# Substitutions in a minibinder against thioredoxin domain containing 9

The target is thioredoxin domain containing 9, from Homininae.

Target sequence: MEADASVDMFSKVLENQLLQTTKLVEEHLDSEIQKLDQMDEDELEHLKEKRLEALRKAQQKFLKGKACFLKRVILA

Starting minibinder: SLSKSALKKLRIRIIVKVVRRKFKDADEDEKEVVEELIDDFRDEVLGDEGRRRRRRRRRRRYSRRLRRLEYKVEIVLEVASVRFKKILSD

Predicted complex (target, then binder):
Amino acid sequence: MEADASVDMFSKVLENQLLQTTKLVEEHLDSEIQKLDQMDEDELEHLKEKRLEALRKAQQKFLKGKACFLKRVILA
Amino acid sequence: SLSKSALKKLRIRIIVKVVRRKFKDADEDEKEVVEELIDDFRDEVLGDEGRRRRRRRRRRRYSRRLRRLEYKVEIVLEVASVRFKKILSD
């Protein structure tokens, strides 16, 4: 009975968090889609390439950042 | 707290649901594009690069209209994924 109530409360907290996350993603996408709808094919292609390049650099920077952080810690 | 595998499945579930909703008014050709890109996204998140590569290799060239949609959906999927991760890290 008390264990059932505890599981039920946990389930409600998780469900509310999922609904909130879904809503926040939807609201953000509404704003972004509105911007994308104003772009032609060339602008969209350029934006896609720009975002892919930024992702590639961020991933590369993350790996180099680990090595750079270690070097700074050792030299300091 | 959620396991890493459960978190990946949750990300797919929410993002796919939202993307399908945002493109619900698409015609049949457009929905096919959206669904192929969703499959690419799912395979990428789950790490099935073999299936993703085979799908992309099979993919025919799209018209200008469908290629514009392809770019838009790819950006939307990326933006949604980044937003989802940011919300969960807070």
């Amino acid at each position: 009975m008390e264990a059932d109530a505890s599981v039920d409360m946990f389930s409600k907290v998780l469900e509310n968090q999922l609904l909130q996350t879904t809503k926040l993603v939807e609201e953000h996408l509404d704003s972004e889609i509105q911007k994308l709808d104003q772009m032609d094919e060339d602008e969209l292609e350029h934006l896609k390439e720009k975002r892919l390049e930024a992702l590639r650099k961020a991933q590369q920077k993350f790996l180099k950042g680990k090595a750079c952080f270690l070097k700074r810690v050792i030299l300091a | 707290s959620l396991s890493k595998s459960a978190l990946k499945k949750l990300r797919i579930r929410i993002i796919v649901k939202v993307v399908r909703r945002k493109f619900k008014d698409a015609d049949e050709d457009e929905k096919e594009v959206v669904e192929e890109l969703i499959d690419d996204f799912r395979d990428e998140v789950l790490g099935d690069e073999g299936r993703r590569r085979r799908r992309r290799r099979r993919r025919r060239r799209y018209s200008r209209r469908l290629r514009r949609l392809e770019y838009k959906v790819e950006i939307v999927l990326e933006v949604a994924s980044v937003r989802f991760k940011k919300i969960l890290s807070d």

All structures and effects described here come from a prediction model, and real binding may differ.

Candidate 1. With the binder substitutions E44->L and R68->P, predicted affinity improves over the starting design. R68, in the binder's fourth helix, hydrogen bonds to the backbone of target D37 and M39 and rests against target L44. Proline gives these up and lies against target E41. In the second helix, binder position 44 goes from no steady contact to grazing target R72. The contacts do not explain the gain, and neither substitution can take the credit alone. Both are carried forward.

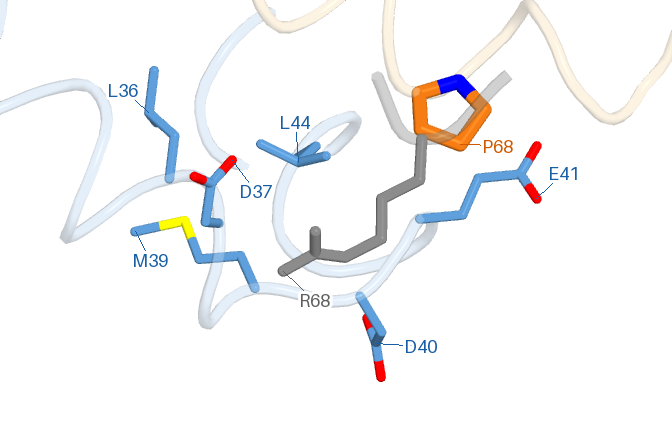
R68->P beside target D37, M39, E41 and L44, with the old side chain in gray, the new in orange and target residues in blue. Each close-up shows one of several predicted models, with close polar atoms joined by dashes; only those that persist from model to model count as bonds in the text.

Candidate 2. The I87->R variant is compared with the best design so far, and its predicted binding is equivalent. Near the end of the fourth helix, arginine meets target T21 and L24 just as isoleucine does, perhaps through the hydrocarbon part of its side chain. The pose shifts: binder R83 gains a hydrogen bond to target H28 and binder L88 reaches target L18, while binder V18 leaves target L29. I87 stays.

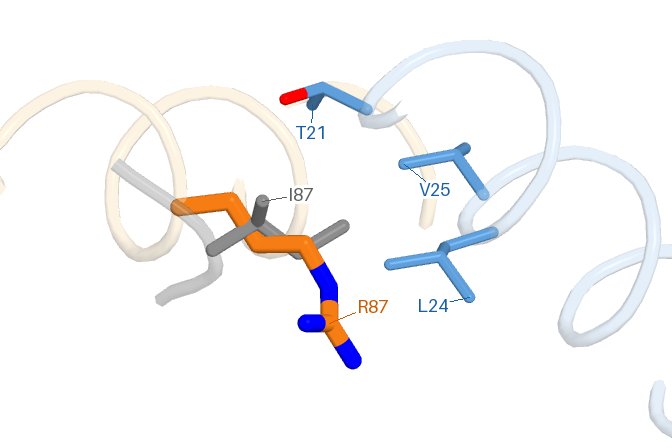
I87->R with target T21, L24 and V25.

Candidate 3. Carrying D48->G and E74->R, the binder is predicted to fall far short of the best design so far. Binder D48 is a loop residue without steady target contact, whereas E74, in the fourth helix, forms a salt bridge with target K48. The variant cannot be placed reliably on the target. Arginine may be repelled by that lysine, though glycine could also loosen the loop. Neither substitution is kept.

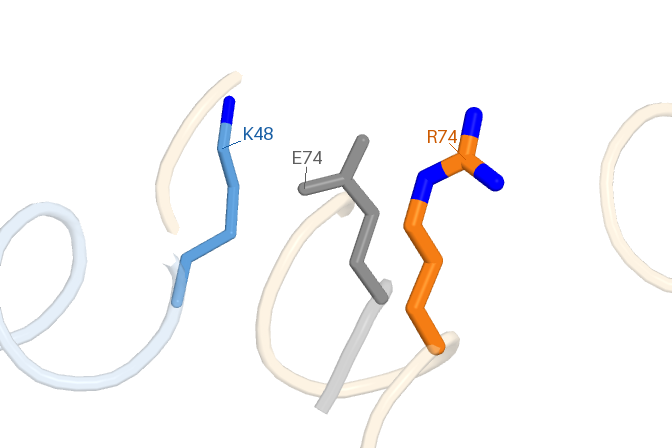
E74->R with target K48.

Candidate 4. As a result of K22->R, much of the predicted affinity is lost. K22, in the binder's first helix, forms salt bridges with target E26 and D30 and lies against target I33. With arginine, the model finds no dependable binding arrangement. Since the charge is unchanged, the broader guanidinium group may fit poorly where lysine's compact amino group sits. K22 stays.

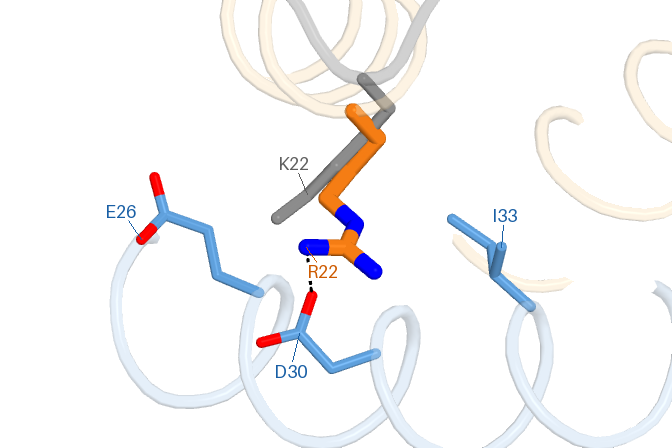
K22->R with target E26, D30 and I33.

Candidate 5. With R59->H and I75->S, predicted affinity drops far below that of the best design so far. Binder R59 lies in a loop with no lasting target contact. I75, in the fourth helix, nestles among target L36, L47 and K48. The variant's position on the target is uncertain. A small, polar serine would leave this hydrophobic pocket underfilled, which makes it the likelier cause, although the pair is not separated. Both are discarded.

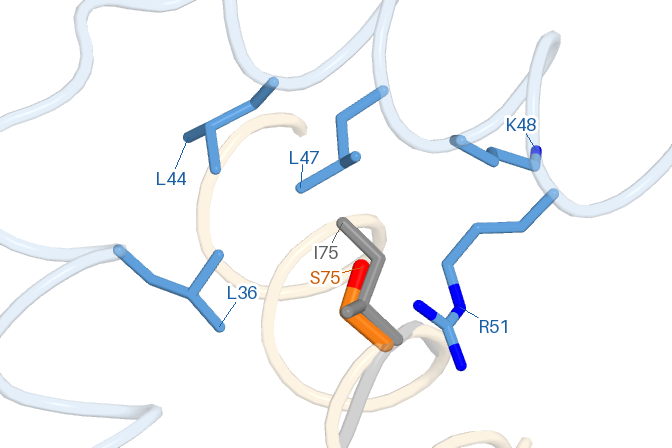
I75->S, laid onto the earlier design's pose, with target L36, L44, L47, K48 and R51.

Candidate 6. Set against the best design so far, the E78->A variant is predicted to bind better. E78, in the fourth helix, forms a salt bridge with target R51. Alanine gives up the charge pair but still touches R51 and adds target L55. As the pose shifts, binder V79 reaches target R51 and binder L88 reaches target T21, while binder V18 and P68 leave target L29 and E41, respectively. A small nonpolar side chain may let the helix settle more favorably than the salt bridge allows. A78 is carried forward.

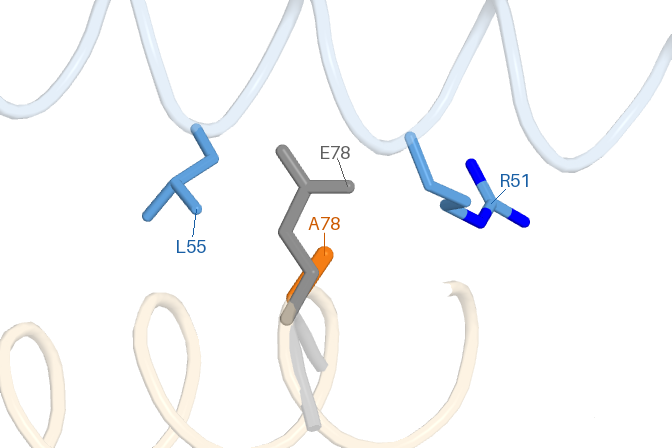
E78->A with target R51 and L55.

Candidate 7. The binder carrying K85->L is expected to outperform the best design so far. Lysine, late in the fourth helix, only brushes target A58 and Q59, whereas leucine sits firmly against both. Leucine probably covers this surface without the cost of partly burying a charge. Binder A78 and S81 also gain contact with target L52 and L55, respectively, and binder R21 with target E26, although binder F84 and L88 lose target V25 and T21. L85 is carried forward.

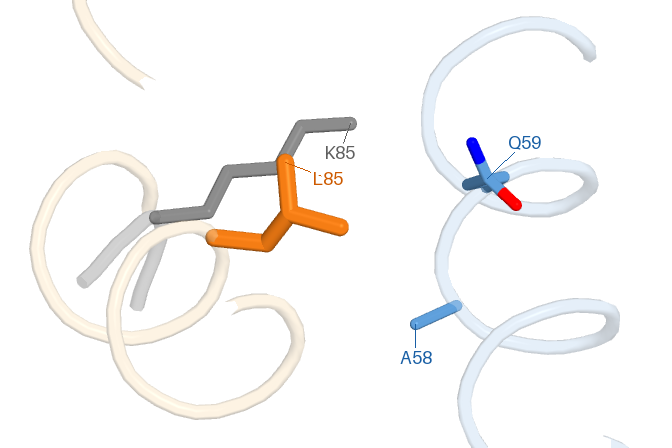
K85->L with target A58 and Q59.

Candidate 8. Through P68->R, predicted affinity is neither gained nor lost. Proline by now only skims target L44. The restored arginine lies against it and hydrogen bonds to the backbone of target M39. Elsewhere, binder R11 gains a hydrogen bond to target Q59, while binder A78 loses target L52 and L55. These changes may offset one another, and proline does not appear essential in this setting. P68 stays.

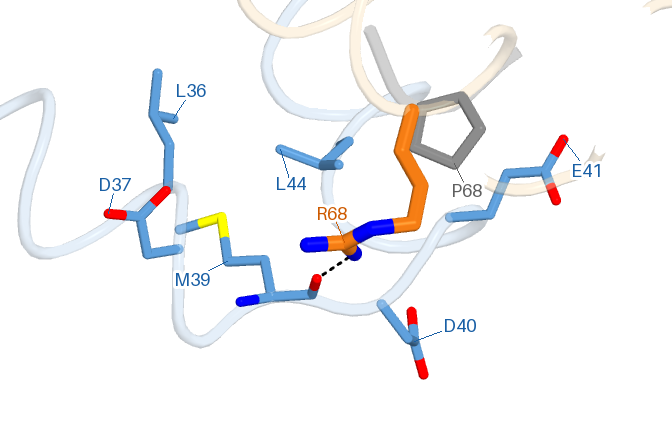
P68->R with target D37, M39, E41 and L44.

Candidate 9. With L44->E, predicted affinity holds at the level of the best design so far. Neither residue at binder position 44 touches the target steadily, which probably explains the tolerance, although binder A78 again loses target L52 and L55. Each substitution from candidate 1 has now been reversed separately with little effect, so the source of that gain is unresolved. Binder L44 stays.

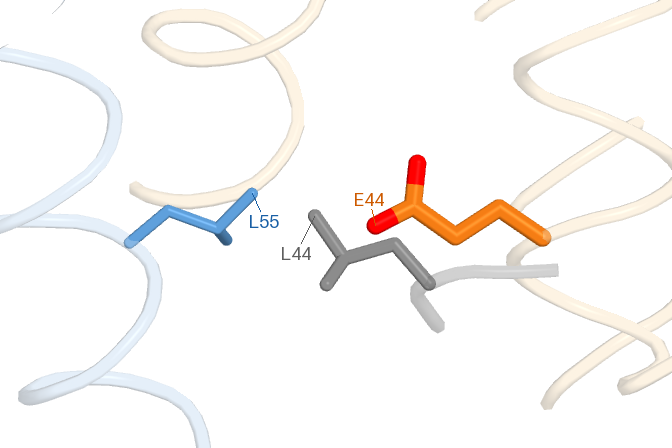
L44->E in the binder, with target L55.

Candidate 10. Measured by prediction against the best design so far, the R83->I variant binds about equally well. Arginine and isoleucine both lie against target V25 and H28. This suggests that the position contributes through nonpolar contact and has little need of a positive charge. R83 stays.

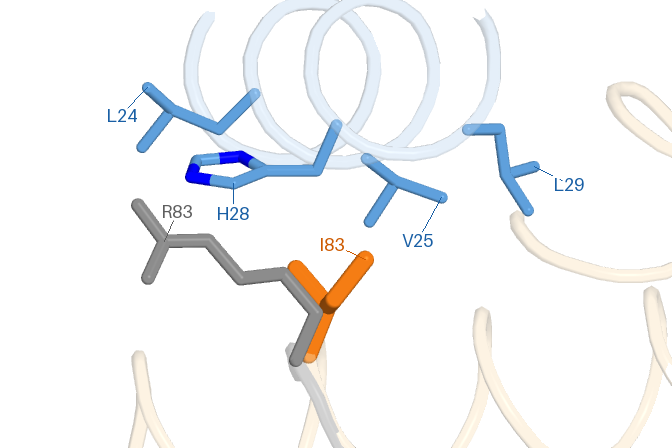
R83->I with target L24, V25, H28 and L29.

Candidate 11. Carrying L7->N, I15->F, E74->D and S81->R, the binder is predicted to perform far worse than the best design so far. In its first helix, L7 rests against target F62 and I15 grazes target V25. In its fourth, E74 lies along target K48 and S81 against target L55. No trustworthy arrangement emerges for the variant. Asparagine removes a hydrophobic partner for F62, phenylalanine and arginine add bulk, and aspartate shortens the reach toward K48. Any of these could contribute, and none is kept.

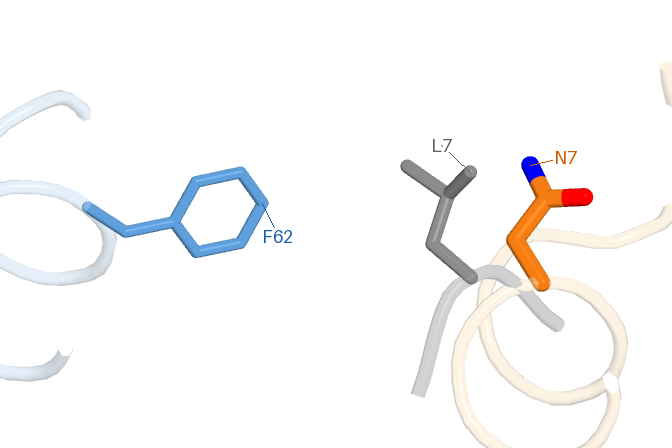
L7->N, laid onto the earlier design's pose, with target F62.

Candidate 12. As a result of K4->T and I75->D, predicted affinity falls sharply. Binder K4, early in the first helix, has no steady target contact, while I75 is surrounded by target L36, L44, L47 and K48. The model cannot settle on a placement for the variant. Burying a carboxylate among leucines is costly, so aspartate is the likelier cause, in keeping with candidate 5, though it is not tested alone. Both are discarded.

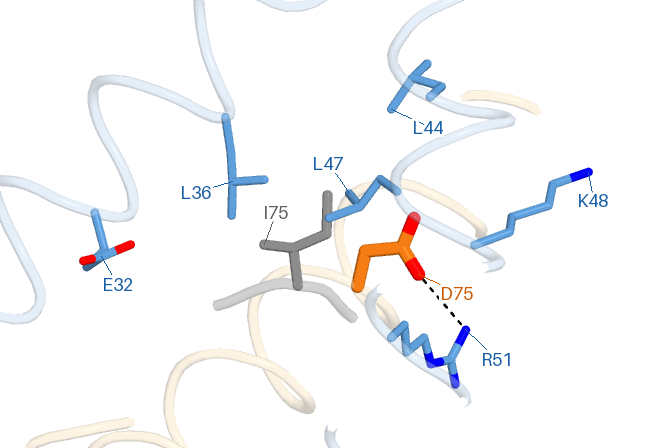
I75->D with target L36, L44, L47 and K48.

Candidate 13. With E74->Q, the predicted affinity of the best design so far is retained. At this stage E74 lies along target K48 without a salt bridge. Glutamine, similar in length but neutral, keeps that contact, and binder R11 gains a hydrogen bond to target Q59. The negative charge therefore seems dispensable here. E74 stays.

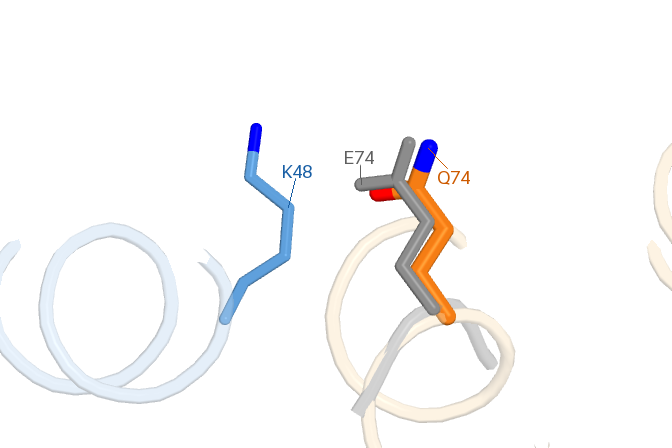
E74->Q with target K48.

Candidate 14. The variant with V76->L, V79->S, L88->F and D90->Q is compared with the best design so far, and its predicted binding is better. Along the fourth helix, L76 keeps valine's contacts with target L29 and I33 and extends to target L36. S79 stays against target E32 but trades contact with target L29 and R51 for a hydrogen bond to target H28. F88 reaches target T21, which leucine no longer does, while terminal position 90 remains without steady contact.

Binder R11 also hydrogen bonds to target Q59 and binder K22 forms a salt bridge with target E26, while binder A78 loses target L52. Fuller hydrophobic coverage and the new polar contacts may both help, but their shares are unknown. All four substitutions are carried forward.

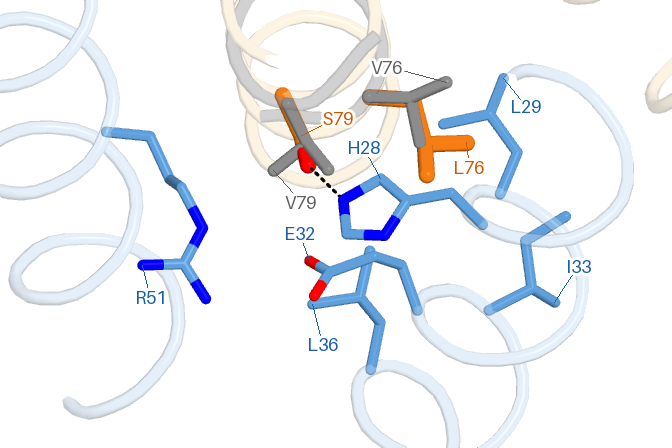
V79->S and V76->L with target H28, L29, E32, I33, L36 and R51.

Candidate 15. The binder carrying I75->F is expected to bind far more weakly than the best design so far. Phenylalanine keeps target L36, L47 and K48, but loses target L44 and extends toward target E32 and R51. Binder E74 regains its salt bridge with target K48, and binder A78 and S79 reach target L52 and R51, respectively. These added contacts do not account for the loss. The rigid ring may fit the pocket poorly, which suggests that shape matters here as well as hydrophobicity. I75 stays.

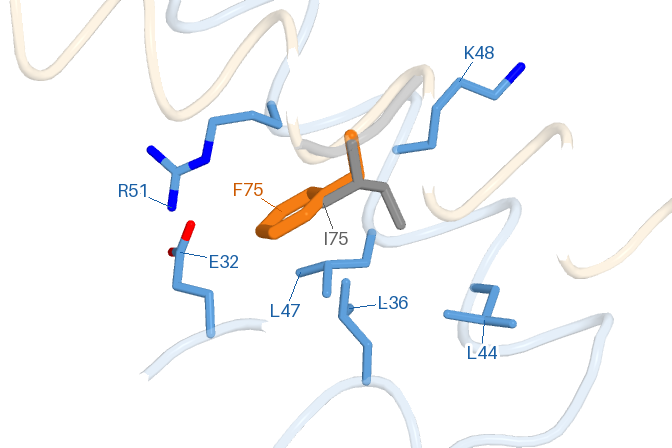
I75->F with target E32, L36, L44, L47, K48 and R51.

Candidate 16. As a result of P68->R in this newer background, predicted affinity is essentially unchanged. Arginine again replaces a glancing contact with target L44 by a firmer one and hydrogen bonds to the backbone of target M39. Binder E74 forms a salt bridge with target K48, and binder S79 switches its hydrogen bond from target H28 to R51. As in candidate 8, the extra polar contacts bring no clear benefit. P68 stays.

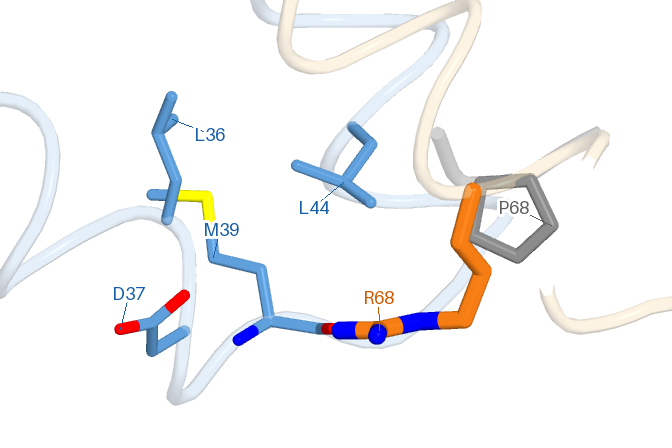
P68->R with target L36, D37, M39 and L44.

The best design overall is candidate 14, which carries E44->L, R68->P, V76->L, E78->A, V79->S, K85->L, L88->F and D90->Q. It is predicted to bind far better than the starting design, with a confidently modelled interface.

Final minibinder: SLSKSALKKLRIRIIVKVVRRKFKDADEDEKEVVEELIDDFRDLVLGDEGRRRRRRRRRRRYSRRLRPLEYKVEILLASASVRFLKIFSQ

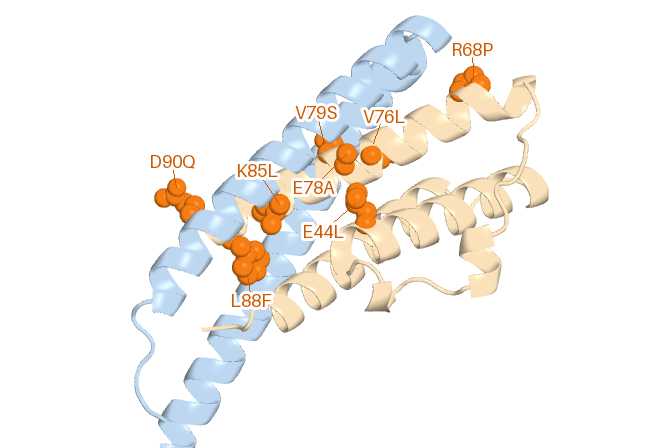
The whole final complex, with the target in pale blue, the binder in pale orange and side chains that differ from the start as orange spheres.

The predictions favor a binder whose first and fourth helices cover the target's helical surface with well-fitted nonpolar side chains. In the fourth helix, they favor isoleucine at 75, among target L36, L44, L47 and K48, a small alanine at 78 beside target R51, and leucine at 85 against target A58, Q59 and F62. Binder L76, S79 and F88 are favored as a group. In the first helix, lysine at 22 suits target E26 and D30. Binder L7, L10, I14, V18, R21, Y71 and K72 also line the modelled interface, but none is varied alone.

There is latitude at binder positions 44 and 68, at 83 and 87, which accept arginine or isoleucine, and at 74, which accepts glutamine. The predictions argue against arginine at 22 and phenylalanine at 75. Less certainly, since these come with other substitutions, they disfavor serine or aspartate at 75 and a positive charge at 74, facing target K48. On this surface they appear to reward side chains that fit more than they reward additional salt bridges or contacts.